A protein surface that mixes greasy and charged side chains poses a chemical problem: a binder must cover the greasy ones without stranding the charges away from water. The site on this acyl carrier protein from Actinomycetota is such a surface, mostly helical, with leucines set among acidic and basic residues. The binder was a nanobody, and both chains are numbered sequentially rather than by an antibody scheme.

Target: MFRKIQSILAERLGKDPEEITMESLLNEDLEVDSLDLVDLSMTLEDEYGIDILEGDTGEVITVGDVIRLVLDRLLEREGEVK

Starting nanobody: DVQLQESGGGSVQAGGSLTLSCTASGLILSIDAVGWYRQAPGKERELIATIFFDGGTNYKDSVQGRFIITRDNTGDNTKSTVTLQMNRLKPEDTAVYYCNTLDVDDGTSTWGQGTRVTVSS

Every structure, and every gain, loss or tie described here, was computed rather than measured. Each mutant was built from the best design so far, called the reference, and compared with it.

The first mutant was Phe52Tyr + Leu102Tyr + Val104Ile. In the binder's CDR2, Phe52 had rested on target Arg68, Leu71 and Asp72; in CDR3, Leu102 had touched target Leu71, Leu74 and Leu75, and Val104 only Met1. The combination was a predicted gain for binding and became the reference. Tyr52 hydrogen-bonded to Asp72, Tyr102 lay against Leu74 and Glu78, and Ile104 reached a hydrophobic pocket formed by target Phe2, Ile5, Tyr48, Val70, Leu71 and Leu74. Filling that pocket plausibly helped, although the replacements shared the credit.

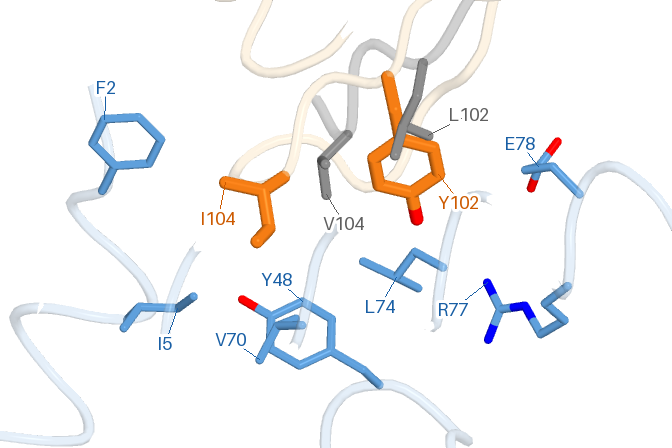
Val104Ile and Leu102Tyr near target Phe2, Tyr48, Leu74 and Glu78, with old side chains gray, new ones orange and target residues blue. Each close-up shows one of several predicted models, with close polar atoms joined by dashes; the description keeps to bonds found in a majority of the models.

Ile104Asn put an amide in place of the side chain occupying that pocket. Introduced into the reference, it produced a computed loss in binding. Asn104 touched only target Met1, probably because a polar group gains little by leaving water for hydrocarbon surroundings.

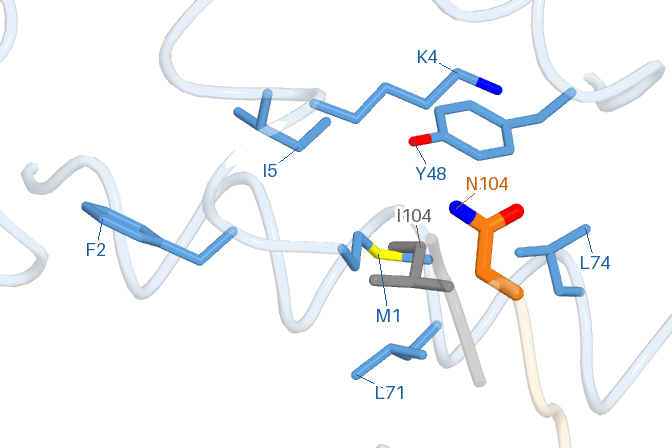
Ile104Asn beside target Met1, Phe2, Ile5 and Tyr48.

Phe53Asp + Ile104Met + Asp105Pro altered the pocket residue and two others. Binder Phe53 had covered target Phe2, Met22, Ile67, Arg68 and Leu71, while Asp105 had hydrogen-bonded to the backbone of Arg3 and Lys4. With these replacements, engagement was expected to be impaired. The binder shifted, Asp53 and Pro105 made no lasting contact, and Met104 merely grazed Tyr48. No single replacement could be blamed.

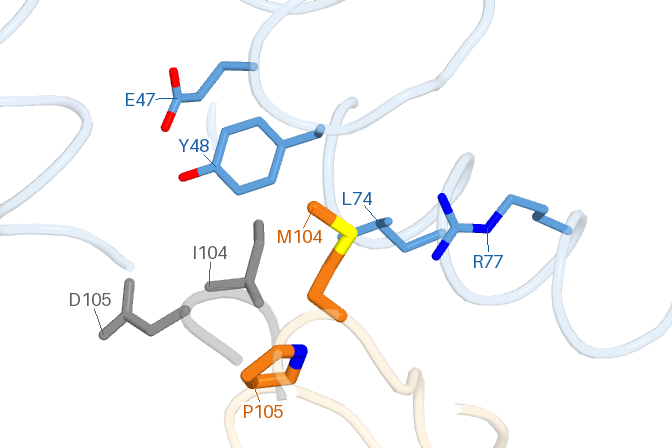
Ile104Met and Asp105Pro near target Glu47, Tyr48, Leu74 and Arg77, with the old binder overlaid on the new pose.

Thr50Asp changed a CDR2 residue that leaned on target Leu75. Compared with the reference, it gave roughly equivalent predicted binding and was not kept. Asp50 still touched Leu75 but sat near the like charge of Asp72, which lost its hydrogen bond to binder Tyr52. A new bond from binder Tyr102 to target Arg77 may have compensated.

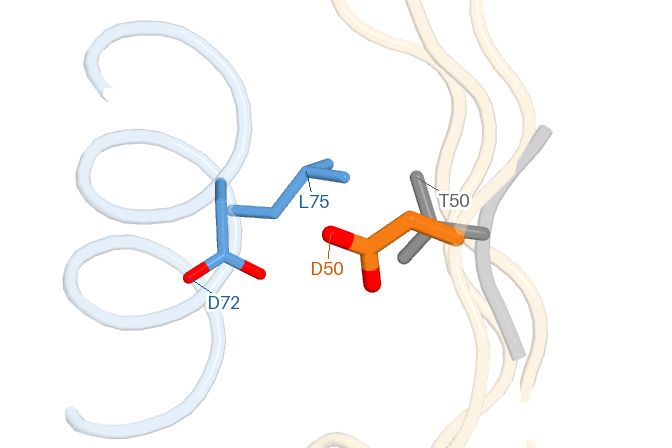
Thr50Asp next to target Asp72 and Leu75.

Next came Asp32Lys + Tyr52Phe + Ile104Pro. Asp32, in CDR1, had touched target Phe2 and Leu71, Tyr52 had bonded to Asp72, and Ile104 had filled the pocket. These replacements seemed to leave modelled affinity lower. Lys32 found no steady partner, Phe52 kept its packing without the hydrogen bond, and Pro104 reached only Met1 and Leu71. The largely vacated pocket was a likely contributor.

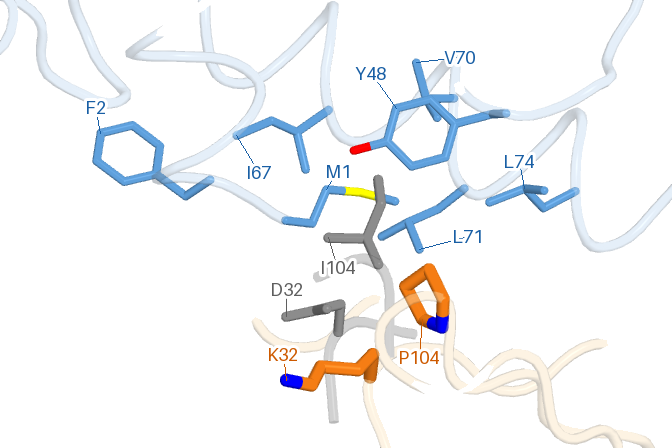
Ile104Pro and Asp32Lys near target Met1, Phe2 and Leu71.

Asp32Glu + Ala33Phe + Ser109Thr enlarged binder residues that had met target Phe2 and Leu71 (Asp32), Leu71 (Ala33) and Glu78 (Ser109). With the reference as the baseline, the mutant lowered predicted affinity. Glu32 moved from Leu71 to Met1, Phe33 added Leu75, and Thr109 lacked serine's hydrogen bond to Glu78. That missing bond, or crowding in CDR1, may have outweighed the added packing.

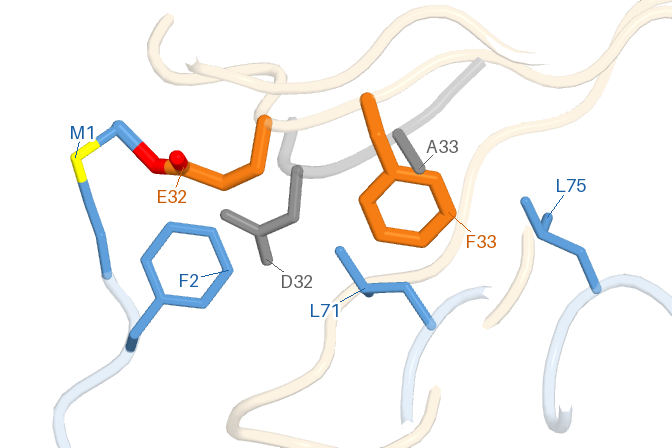
Asp32Glu and Ala33Phe with target Met1, Phe2, Leu71 and Leu75.

Ile31Val shortened a CDR1 side chain that had no stable contact with the target. It was computed to be about neutral for binding, and the reference stayed. Val31 also made no contact, so the missing carbon presumably mattered little.

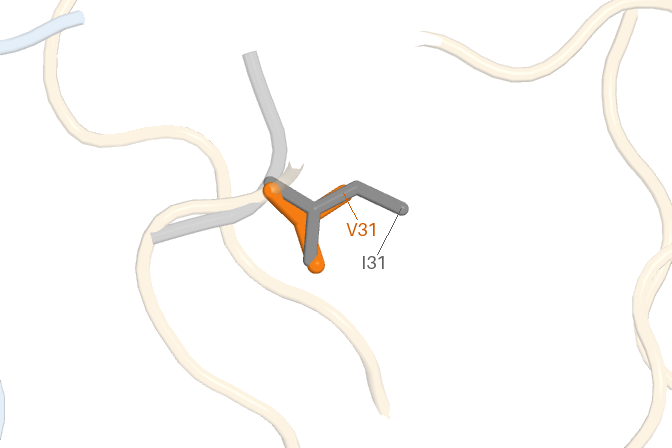
Ile31Val, with no target residue near enough to draw.

Leu29Tyr + Ala33Met + Asp54Tyr brought in larger side chains. Binder Leu29 had been clear of the target, Ala33 had touched Leu71, and Asp54 had formed a salt bridge with Arg68. In the reference, these replacements produced a large predicted loss in binding. The complex could not be modelled reliably, so the cause remained open, although tyrosine could not have supplied the charge for that bridge.

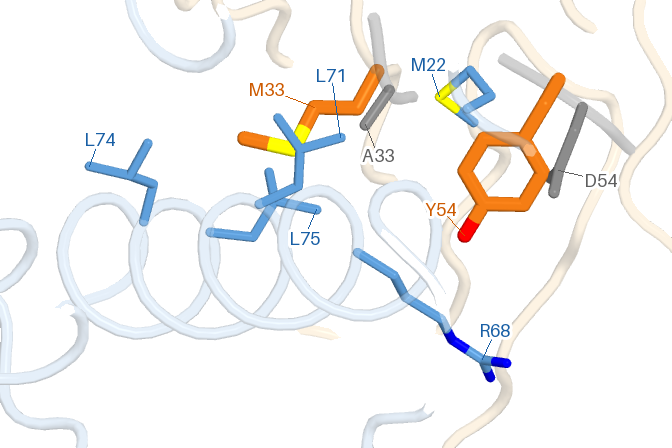
Ala33Met and Asp54Tyr with target Met22, Arg68, Leu71 and Leu75.

Leu29Ile exchanged that noncontacting CDR1 leucine for its isomer. Engagement was expected to be about preserved, and the replacement was not adopted. Ile29 likewise stayed off the target, which probably explained the tie.

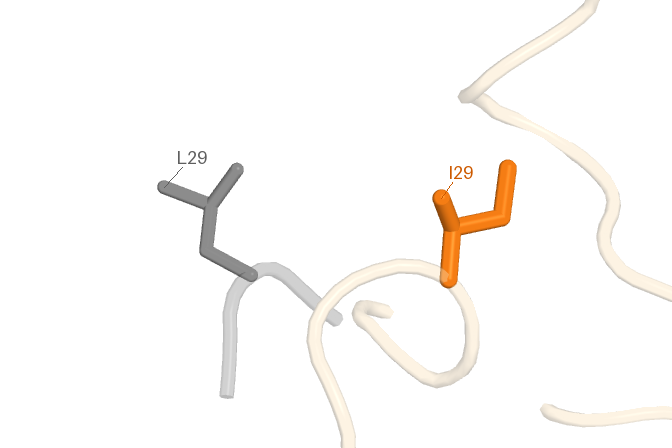
Leu29Ile, with the old binder overlaid on the new pose and no target residue close enough to show.

Tyr52Glu + Asp54Gly + Asn58Leu reworked CDR2, where Tyr52 had met target Arg68, Leu71 and Asp72, Asp54 had paired with Arg68, and Asn58 had brushed Asp72. Relative to the reference, modelled binding was far looser. Glu52 took over the salt bridge but gave up Leu71 and Asp72, Gly54 made no stable contact, and Leu58 only skimmed Asp72. A relocated charge pair apparently could not replace an aromatic ring and a salt bridge working together.

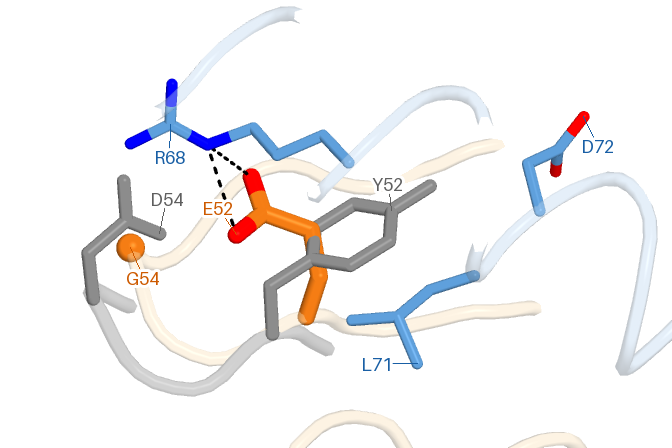
Tyr52Glu and Asp54Gly facing target Arg68, Leu71 and Asp72.

Ile104Met was then made alone, replacing the branched side chain in the target's pocket with a longer, flexible one. It appeared to leave predicted affinity higher, and this mutant became the reference. Met104 touched Phe2, Ile5, Tyr48, Val70 and Leu71, much as isoleucine had, so the contacts did not explain the gain; methionine may simply have fitted more comfortably. Its earlier appearance in a losing mutant showed how companion replacements can mask a useful one.

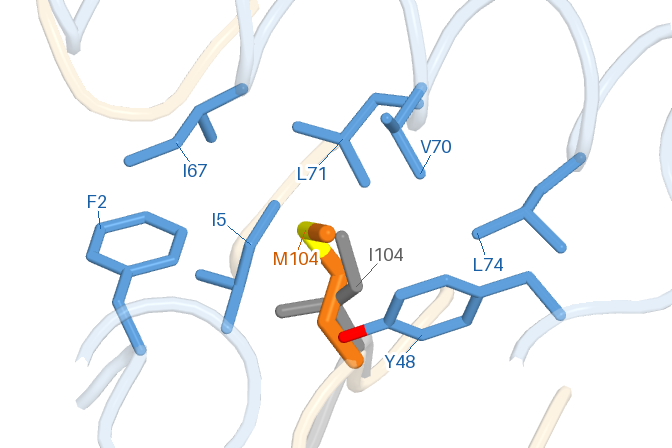
Ile104Met among target Phe2, Ile5, Tyr48, Val70 and Leu71.

Asp105Tyr replaced the CDR3 carboxylate that hydrogen-bonded to the backbone of target Phe2, Arg3 and Lys4. Against the new baseline, it lowered computed affinity. Tyr105 made none of those bonds and rested only on Met1. Backbone NH groups at the start of a helix lack partners within it, so aspartate had probably served as a cap.

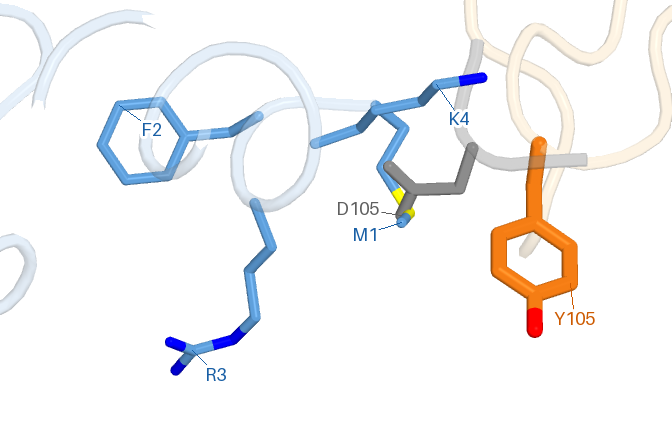
Asp105Tyr beside target Met1, Phe2, Arg3 and Lys4.

Val34Thr introduced a hydroxyl at a CDR1 position with no steady target contact. It was a predicted gain for binding and was carried forward. Thr34 only grazed target Leu75, but binder Tyr102 now packed against Leu75 and Met104 against Ile67. The benefit may have been indirect, through a small adjustment of CDR3.

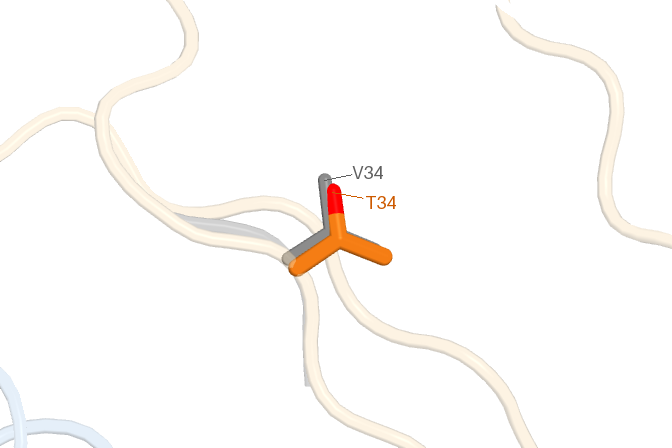
Val34Thr, with no target residue within drawing distance.

Tyr102Arg exchanged the ring lying across target Leu74, Leu75 and Glu78 for a positive side chain. Placed in the reference, it produced a large loss in modelled binding. Arg102 kept those neighbors and formed a salt bridge with Glu78, but it also approached target Arg77, and binder Ser109 lost its bond to Glu78. Repulsion and poorer cover for the leucines probably cost more than the bridge returned.

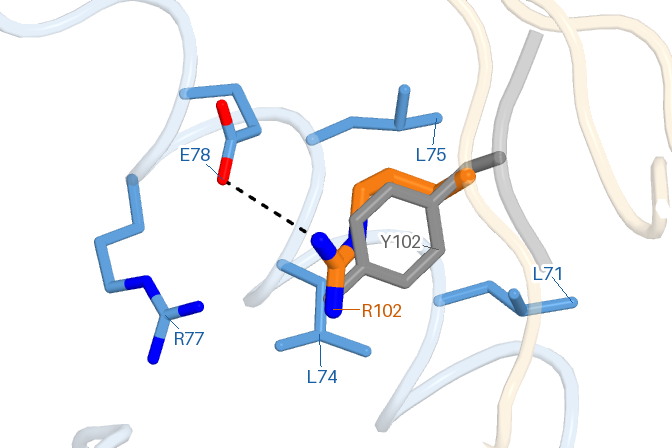
Tyr102Arg near target Leu74, Leu75, Arg77 and Glu78.

Tyr52Phe + Phe53Trp + Tyr102Phe swapped rings at binder positions that had contacted, respectively, the target's Arg68, Leu71 and Asp72, the patch around Met22 and Ile67, and Leu74, Leu75 and Glu78. Engagement was predicted to be roughly preserved, and the reference stood. Phe52 lost the bond to Asp72 while binder Asn58 gained one, Trp53 extended to Gly64, and Phe102 added Leu71. The rings seemed to matter more than the hydroxyls, though opposing effects could have cancelled.

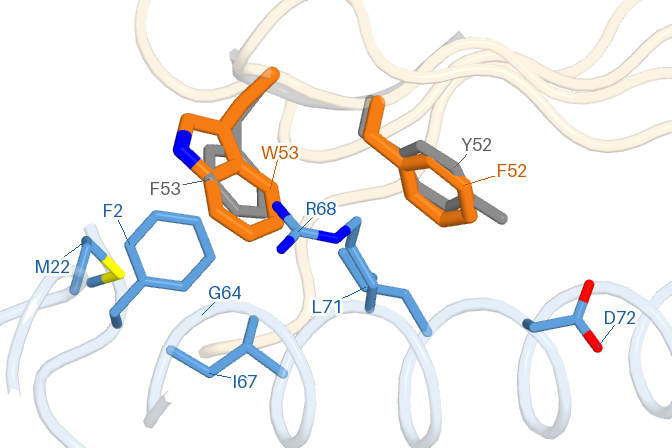
Phe53Trp and Tyr52Phe with target Met22, Gly64, Ile67, Arg68 and Asp72.

Thr34Tyr + Tyr52Gln + Asp105Phe changed the binder's light touch on target Leu75, its ring by Arg68 and Asp72, and its helix cap. Compared with the reference, predicted binding was much looser. Gln52 hydrogen-bonded to Asp72 and the Arg68 backbone, but Tyr34 and Phe105 made no steady contact, and the packing gained with Thr34 disappeared. Losing the cap probably contributed, as it had with Asp105Tyr.

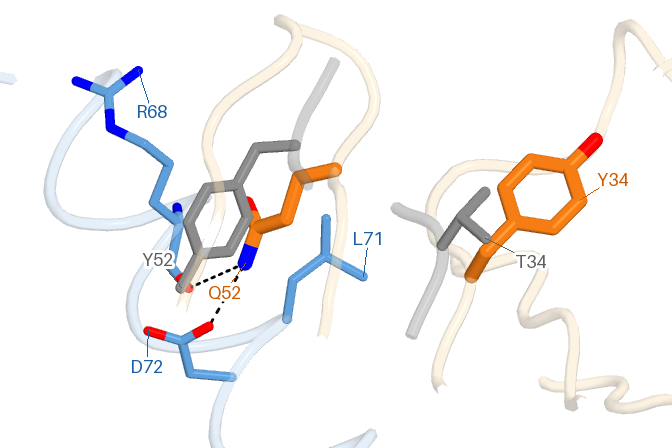
Tyr52Gln and Thr34Tyr, shown with target Arg68, Leu71 and Asp72.

The best design overall carried Val34Thr + Phe52Tyr + Leu102Tyr + Val104Met relative to the start. It was predicted to bind far better than the starting nanobody, with a confidently modelled interface.

Final nanobody: DVQLQESGGGSVQAGGSLTLSCTASGLILSIDATGWYRQAPGKERELIATIYFDGGTNYKDSVQGRFIITRDNTGDNTKSTVTLQMNRLKPEDTAVYYCNTYDMDDGTSTWGQGTRVTVSS

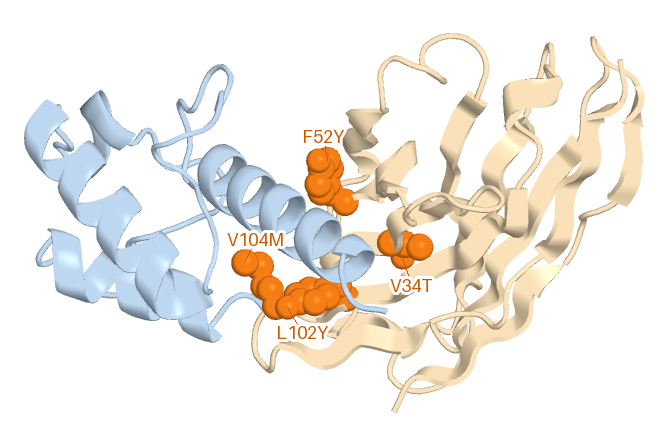
The final complex, with the target pale blue, the binder pale orange and side chains that differ from the start as orange spheres.

For this target, the predictions favored a hydrophobic side chain at binder position 104, methionine above isoleucine, in the pocket around target Phe2, Ile5, Tyr48 and Val70. They favored aromatic rings at binder positions 52, 53 and 102, covering the target's Ile67, Leu71, Leu74 and Leu75, and threonine over valine at 34. Around that core, the best designs kept binder Asp105 against the target's N-terminal backbone, Asp54 paired with Arg68, and Ser109 bonded to Glu78, though only Asp105 was tested alone. The predictions argued against asparagine in the pocket, a ring in place of the cap and a positive charge at 102 beside target Arg77. With less certainty, because those replacements came in groups, they also disfavored bulk at 33 and giving up the rings at 52 and 53.